# Refining an antibody against a Vibrio helix-turn-helix protein

The surface covered by this antibody ran across several helices and their connecting loops, mixing hydrophobic side chains with polar and charged ones. It belonged to a helix-turn-helix domain protein from Vibrio, of which the sequence shown may be just one domain.

Target: MITIGERIKAARKAANLTVCDMLIPMGVSRSTYTAIERGKSDIKVTQLLKIADITNASFTYLATGEGYSSSQVSMINTLINNTMCGLSQIHTEVNKA

Starting antibody Fv: VH: EVQLVESGGGLVQPGGSLRLSCAASGFTLSDYATHWVRQAPGKGLEWVASIRPFSGYISYADSVKGRFTISADTSKNTAYLQMNSLRAEDTAVYYCARAPRVPVGDITVLVMDYWGQGTLVTVSS VL: DIQMTQSPSSLSASVGDRVTITCRASQSSIYNYVAWYQQKPGKAPKLLIYSNTNLASGVPSRFSGSRSGTDFTLTISSLQPEDFATYYCQQTFESRDYTFGQGTKVELK

In silico complex, binder last:
């Protein structure tokens, strides 16, 4: 099971944010923030709400692991579109006979 | 009615400073992100800066980092853009825009749903 | 940072024409959510489409958005006199940067 700290790190990276970008809005030191991402420190609900606001991630996803991240949704849609284009081209070629 | 009104534009010499204001009405500023977007005469839109009052996260376009400061005063329901070390290429109409967090599946995106009328900043000798 | 390249830079069309404007993201990204805006001379931009395909409130159904890979498309199915304007795409998914395309001016033929 992916930990809350790992989900936070994934959300930050998906938003193209560095650890440094998180420090001032969260009001924490770099070591405190890094400990949160590594699962070595407890996280307050207010901190998790701030992370969701900063990263655009769902609070529910960060808190529970339920749902898809924005990165997963975008990647799945891209794969579906590419696969459907390829299958359509194959279908067209087969039916030319 | 949702409304944003920019003010504080004007003529300023290179190296000078101006402070723009964006007064919000019909909504609570702290529930939304606020963006500044500029448009040079005859040119396209250029995003300048954003603030998220809830978290306090702030971001700037590279072209203005270190010279511009975005802020918000939630008690006045007003956002600000402090512009220092102004250059001729900063000449533009400056818009403020509100951005709700719009749900898309399990994530949100920011879009600029309401814009102010703009305020003109002219930087010339 | 993701750059948005918009084409064409301008086009001429008649009332009733189908108009298509394309915006291309510089990377195939897990973050490809695009908004579209309309701007008339001397006016602020107005939101038309968000999240690639969703119409903003009060926007006529002749406007639609679509995505194919890194290409994002705004379509006006039957151009009306009030649709002559400049259109901009914008990437909306990164927290650090909200880049616009260069714009497409739609002019009366």

Structures and outcomes were computed rather than measured, with each change judged by its predicted interface. Heavy- and light-chain residues carry the prefixes H: and L:, unprefixed residues are the target's, and numbering is sequential along each chain. Every design was built on and compared with the template, the best sequence up to that point.

## Design 1: L:Y31L and L:R96Y

In CDR-L1, L:Y31 rested on A14, while in CDR-L3, L:R96 lay against L17 and formed a salt bridge with D21. Scoring L:Y31L with L:R96Y suggested poorer binding. No reliable pose emerged, so the new contacts were unknown. Both an aromatic ring and a positive charge had been removed, and either might have mattered.

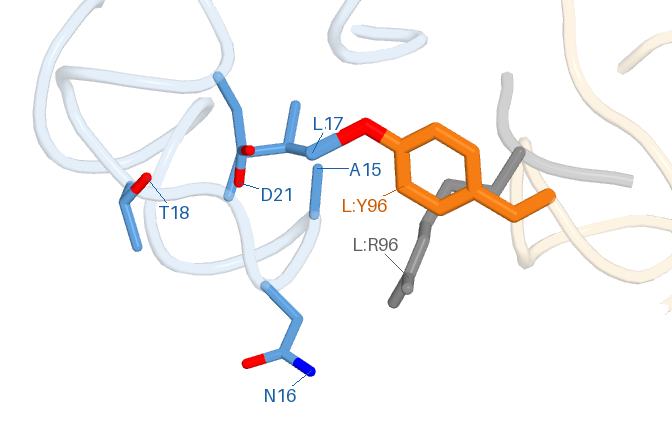
L:R96Y is shown with the old side chain in gray, the new one in orange and target residues, including N16, L17 and D21, in blue. In every panel, a dashed line is a polar contact in that particular model; the text goes by what most predictions agree on, which may be fewer bonds.

## Design 2: H:S55N and H:L110R

H:S55, in CDR-H2, nestled against K50, D53 and I54, hydrogen-bonding to D53 through both backbone and side chain. H:L110, in CDR-H3, only grazed N56. Applied to this binder, H:S55N and H:L110R were predicted to be detrimental. The antibody could not be placed with confidence, but asparagine may have been too large for the serine's niche.

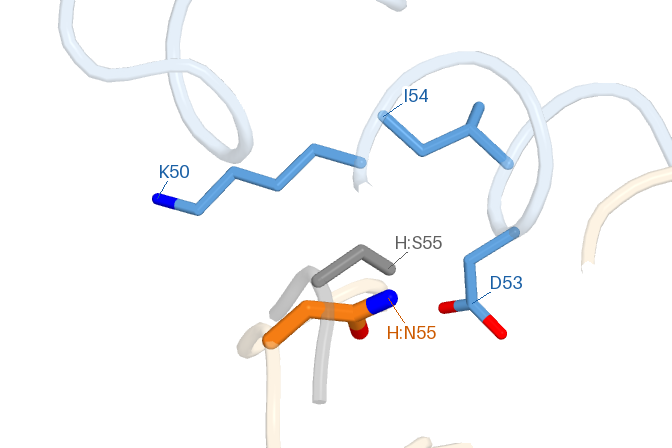
H:S55N is laid onto the template's pose beside K50, D53 and I54.

## Design 3: H:F54N, H:S55I and L:Y31Q

H:F54 covered L49, K50 and D53, next to the hydrogen bonds of H:S55, and L:Y31 touched A14. Given H:F54N, H:S55I and L:Y31Q, the variant was expected to fall short of the template. Its pose was uncertain. Two rings had become polar amides and a hydroxyl had gone, plausibly costing both packing and hydrogen bonding.

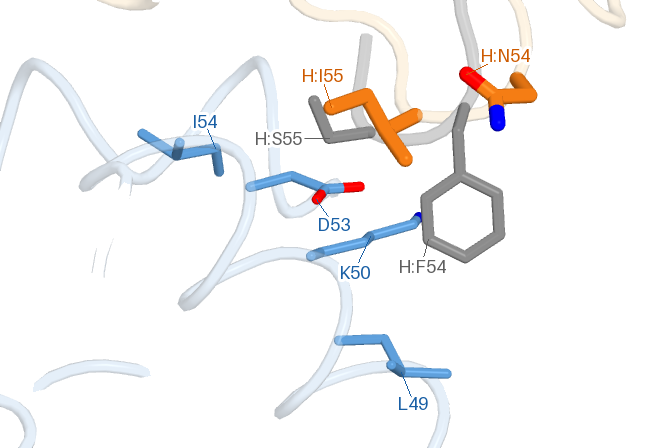
H:S55I and H:F54N are shown with L49, K50, D53 and I54.

## Design 4: H:F54W and H:T108L

H:F54 lay on the helix bearing K50, and H:T108, in CDR-H3, held the backbone of N56 through its own backbone and its hydroxyl. Scoring H:F54W with H:T108L pointed to weaker binding. No dependable structure showed why, although tryptophan needs more room and leucine offers no side-chain hydrogen bond.

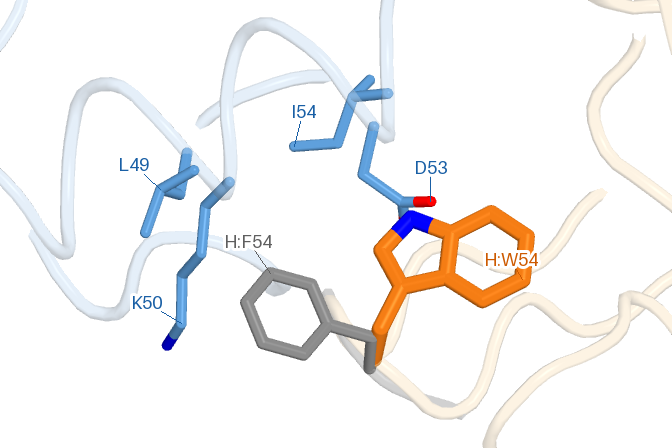
H:F54W is overlaid on the template's pose near L49, K50 and D53.

## Design 5: H:F54I, H:G56K, L:S28A and L:Y31W

H:F54 packed against L49, K50 and D53, and L:Y31 against A14. H:G56 brushed P25, and L:S28 had no lasting contact. Together, H:F54I, H:G56K, L:S28A and L:Y31W were predicted to be roughly neutral for binding, and the template was kept.

The pose shifted. H:I54 lost L49 but made a backbone hydrogen bond to D53, H:K56 skimmed D53, and L:W31 spanned A11 and A14. CDR-H3 gained contacts with Y68 and I76, so gains may have offset losses.

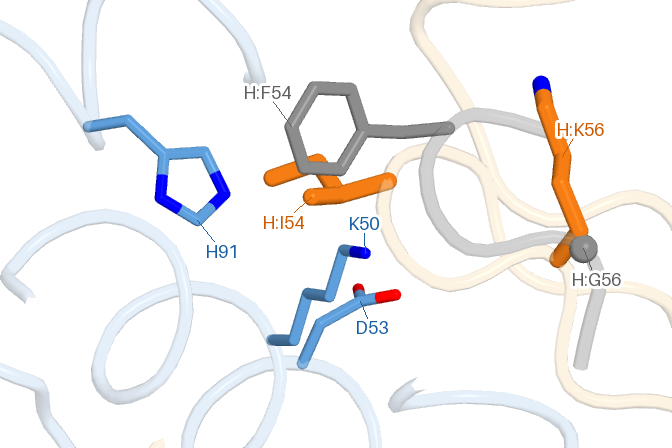
H:F54I and H:G56K are shown with K50, D53 and H91, the template laid onto the new pose.

## Design 6: H:D106N, H:T108R and L:E94D

H:D106 and H:T108 paired backbone to backbone with S58 and N56, respectively, and L:E94 touched N16. With H:D106N, H:T108R and L:E94D, the variant was expected to surpass the template, and all three were carried forward.

Both backbone pairings survived, though H:R108 lacked the threonine's extra bond. H:N106 now packed against Y61, Y68 and S69 and hydrogen-bonded to the Y68 backbone, while the shorter L:D94 hydrogen-bonded to N16. A neutral amide can donate to a carbonyl where aspartate cannot, which may have helped, but no replacement was tested alone.

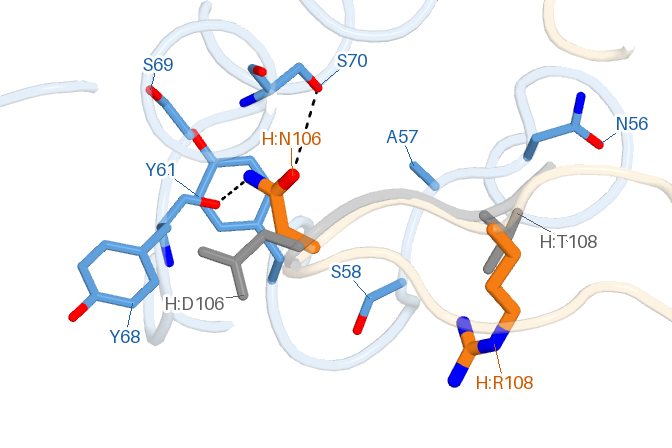
H:D106N and H:T108R are shown with N56, S58, Y61 and Y68, the earlier binder laid onto the new pose.

## Design 7: H:F54Y, H:Y57W, H:R108K and L:Y31R

H:F54 sat on L49, K50 and D53, and H:Y57 on L17, P25 and I54. H:R108 bonded to the N56 backbone, and L:Y31 touched A14 and S70. Scoring H:F54Y, H:Y57W, H:R108K and L:Y31R suggested much poorer binding. No trustworthy pose resulted. Enlarging two packed rings while swapping a third for a charge may have spoiled the fit.

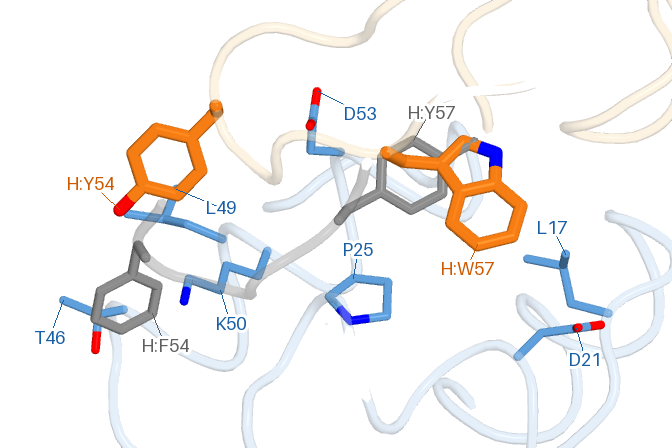
H:Y57W and H:F54Y are shown with L17, P25, L49, K50 and D53.

## Design 8: H:R52L, H:N106D and H:I107V

H:R52, in CDR-H2, hydrogen-bonded to N56 and the backbones of D53 and I54. H:N106 engaged S58, Y61, Y68 and S69, with H:I107 in light contact nearby. Introducing H:R52L, H:N106D and H:I107V was predicted to harm binding. The pose was unresolved, but leucine and aspartate both lack the donor groups that had reached the target's backbone.

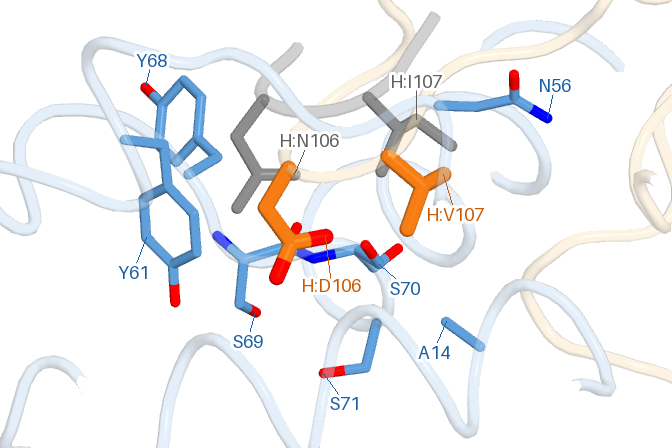
H:N106D and H:I107V are laid onto the template's pose near N56, Y61, Y68 and S70.

## Design 9: H:R52I, H:R108T and L:R96Y

H:R52 bonded to D53, I54 and N56, and H:R108 to the N56 backbone. L:R96 lay on L17 and bonded to the N16 backbone. Given H:R52I, H:R108T and L:R96Y, expected binding fell far below the template's. No convincing pose was found. Losing the hydrogen bonds of H:R52 and L:R96 seemed a likelier cause than restoring the original threonine.

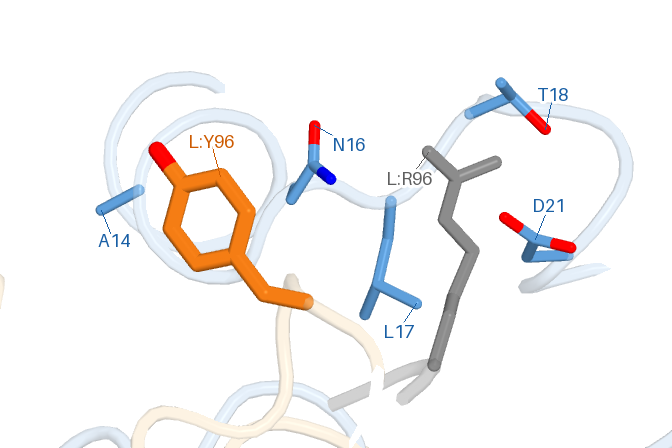
L:R96Y is overlaid on the template's pose near N16, L17 and D21.

## Design 10: H:S55T and H:Y57F

H:S55 gripped D53 through backbone and side chain, while H:Y57 covered L17, P25 and I54. Scoring H:S55T with H:Y57F indicated poorer binding.

H:F57 kept the tyrosine's packing partners. H:T55 kept its side-chain bond to D53 but lost the backbone one, and L:R96 let go of N16. Threonine's extra methyl may have nudged the loop out of position.

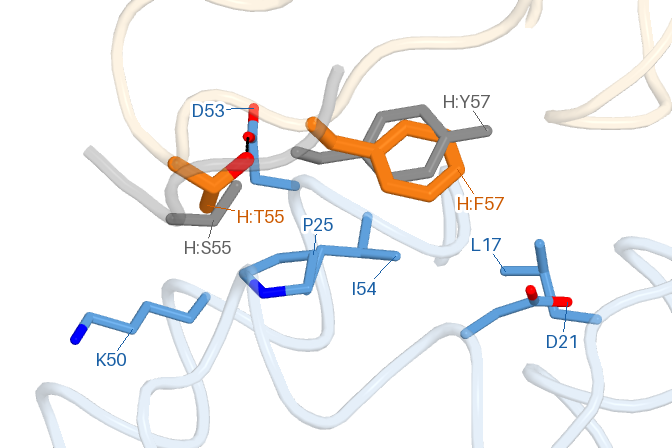
H:S55T and H:Y57F are shown with L17, P25, D53 and I54.

## Design 11: H:F54Y and H:S55R

H:F54 and H:S55 together covered L49, K50, D53 and I54. Applied to this binder, H:F54Y and H:S55R were predicted to be strongly detrimental. The complex could not be modelled reliably. Although arginine complements the charge of D53, it probably needed more space than the site offered, and K50 could have repelled it.

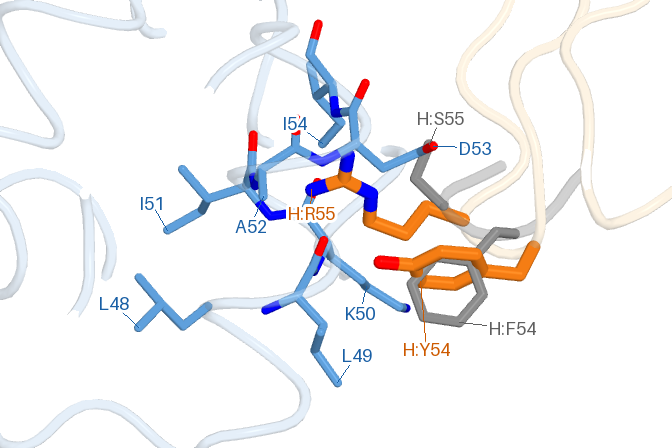
H:S55R and H:F54Y are laid onto the template's pose beside L49, K50, D53 and I54.

## Design 12: H:Y57R and L:Y33M

H:Y57 lay across L17, P25 and I54, while L:Y33, in CDR-L1, grazed V73, S74 and N77. With H:Y57R and L:Y33M, the variant was expected to bind far less well than the template. Its placement was uncertain, but a flexible, charged arginine would likely cover that hydrophobic patch poorly.

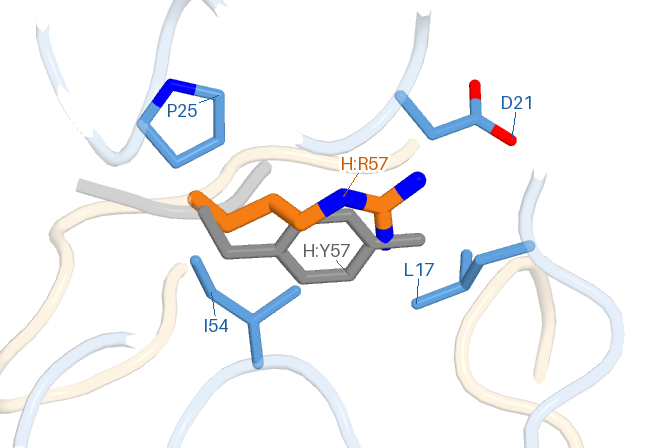
H:Y57R is shown with L17, D21, P25 and I54.

## Design 13: H:G105Q and H:R108K

H:G105 just reached V73, and H:R108 paired with the N56 backbone. Scoring H:G105Q with H:R108K suggested weaker binding. There was no firm pose to inspect. Lysine preserved the charge, so one possibility was that CDR-H3 relied on glycine's small size or backbone freedom.

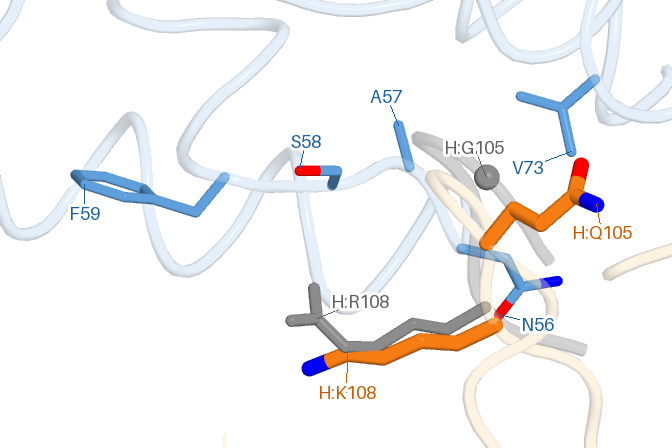
H:R108K and H:G105Q are shown with N56, S58 and V73.

## Design 14: H:A33S, H:P100V, H:V104L and H:V109I

H:V104 touched V73, whereas H:A33 in CDR-H1 and H:P100 and H:V109 in CDR-H3 made no persistent contact. Together, H:A33S, H:P100V, H:V104L and H:V109I were predicted to benefit binding, and this became the template.

H:L104 reached S70 as well as V73, while the other three stayed off the target. H:I107 also packed against S70 and L:Y33 hydrogen-bonded to it, although L:R96 lost its bond to N16. Closer coverage of S70 was a plausible gain, whether from leucine's longer reach or a reshaped loop.

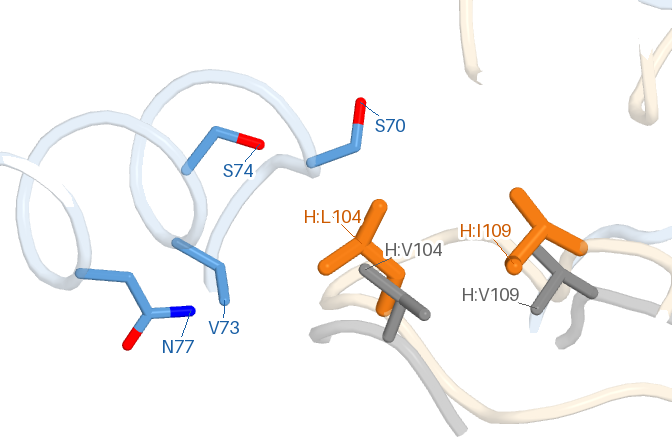
H:V104L and H:V109I are shown with S70, V73, S74 and N77.

## Design 15: H:R52H and H:Y57W

H:R52 linked N56 with the backbones of D53 and I54, and H:Y57 covered L17, P25 and I54. Given H:R52H and H:Y57W, the variant was expected to trail the template.

H:H52 kept only the bond to D53, probably being too short to span the rest, and H:W57 traded P25 for D21. CDR-H3 also rearranged its contacts: H:P103 and H:G105 met Y68, but H:N106 lost its backbone pairing there and H:L104 left S70 and V73.

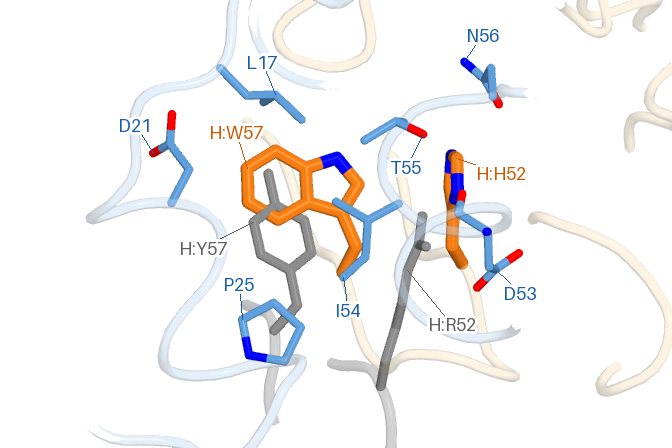
H:Y57W and H:R52H are shown with L17, D21, P25, D53 and N56.

## Design 16: H:P53E and L:D97I

Neither H:P53 in CDR-H2 nor L:D97 in CDR-L3 touched the target consistently. Scoring H:P53E with L:D97I suggested much better binding, and both entered the template.

The new residues made no steady contact either. L:R96 regained the N16 backbone but gave up its salt bridge with D21, and H:R101 lost a bond to N56. These contacts did not explain the gain. Each replacement adjoined interface residues, so an effect on loop shape was possible.

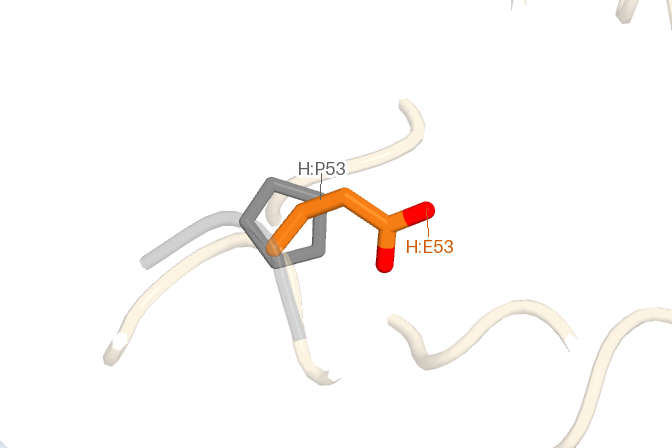
H:P53E is shown with no target residue close enough to draw.

## Design 17: H:R52G and L:D94I

H:R52 hydrogen-bonded to N56 and the D53 backbone, and L:D94 to N16. Applied here, H:R52G and L:D94I were predicted to weaken binding greatly.

H:G52 lost contact, and L:I94 touched N16 without a hydrogen bond. The pose shifted, pulling H:F54 off K50 and D53 and H:S55 off I54. H:R101 picked up contacts with D53 and N56, but H:E53 came close to the like-charged D53. The missing arginine had probably helped to hold CDR-H2 in register.

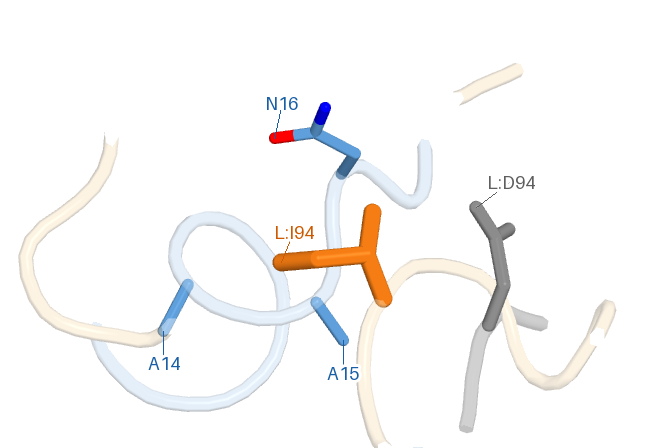
L:D94I is shown with A14, A15 and N16.

## Design 18: H:S55T and L:R96K

H:S55 held D53 through backbone and side chain, while L:R96 lay on N16 and L17 and bonded to the N16 backbone. Given H:S55T and L:R96K, the variant was expected to fall well short of the template.

Threonine again lost the backbone bond to D53. L:K96 kept L17 and formed a salt bridge with D21 but left N16, and CDR-H3 lost contacts with G67, Y68 and S70. Charge pairing apparently could not make up for the poorer fit.

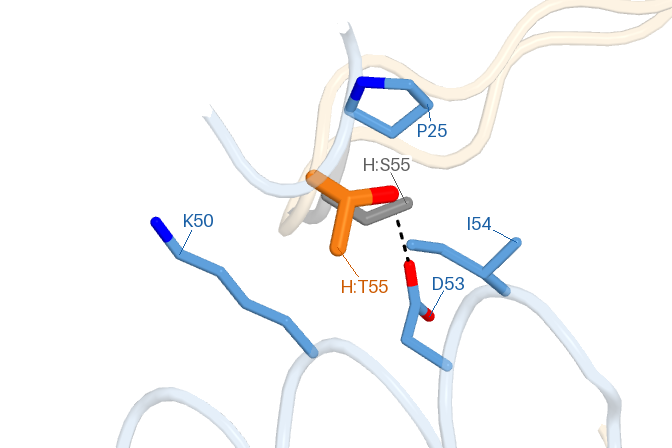
H:S55T is shown with K50, D53 and I54, the template laid onto the new pose.

## What the target asks of a binder

Design 16 was the best overall, with a confidently modelled interface and predicted binding far better than at the start. It carried H:A33S, H:P53E, H:P100V, H:V104L, H:D106N, H:T108R, H:V109I, L:E94D and L:D97I.

Final antibody: VH: EVQLVESGGGLVQPGGSLRLSCAASGFTLSDYSTHWVRQAPGKGLEWVASIREFSGYISYADSVKGRFTISADTSKNTAYLQMNSLRAEDTAVYYCARAVRVPLGNIRILVMDYWGQGTLVTVSS VL: DIQMTQSPSSLSASVGDRVTITCRASQSSIYNYVAWYQQKPGKAPKLLIYSNTNLASGVPSRFSGSRSGTDFTLTISSLQPEDFATYYCQQTFDSRIYTFGQGTKVELK

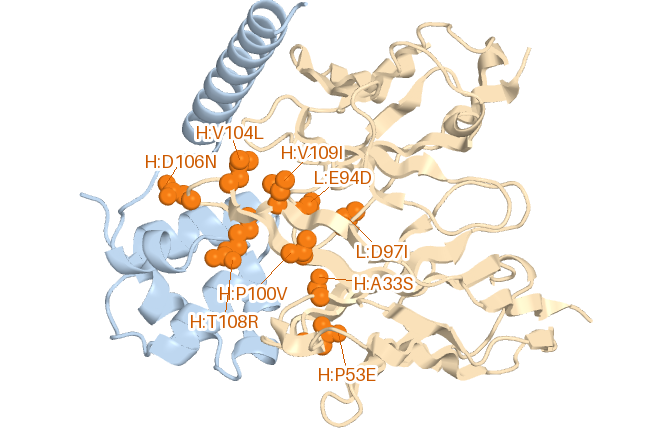
The final complex is shown with the target in pale blue, the binder in pale orange and the side chains that differ from the start as orange spheres.

Since replacements always came in groups, preferences at single positions remained inferences. Around D53 and N56, the predictions favored the long hydrogen-bond donor H:R52 and the small hydroxyl of H:S55, with H:R101 supplying a salt bridge. They favored hydrophobic cover on either side, from H:F54 over L49 and K50 and from H:Y57 over L17, P25 and I54. Isoleucine at H:54 was tolerated in one combination.

In CDR-H3, the favored designs paired backbones with N56 and S58, placed the neutral amide of H:N106 at Y68 and packed H:L104 against S70 and V73. On the light chain, they kept aromatics at L:Y31 and L:Y33 for A14 and S70, and met N16 and its neighbors with the hydrogen-bonding L:D94, L:S95 and L:R96. Residues off the interface, such as H:E53 and L:I97, were also worth varying.

The predictions disfavored designs that shortened H:R52, enlarged H:S55, put a charge on the L17 patch or replaced L:R96, even when its replacement formed a salt bridge with D21.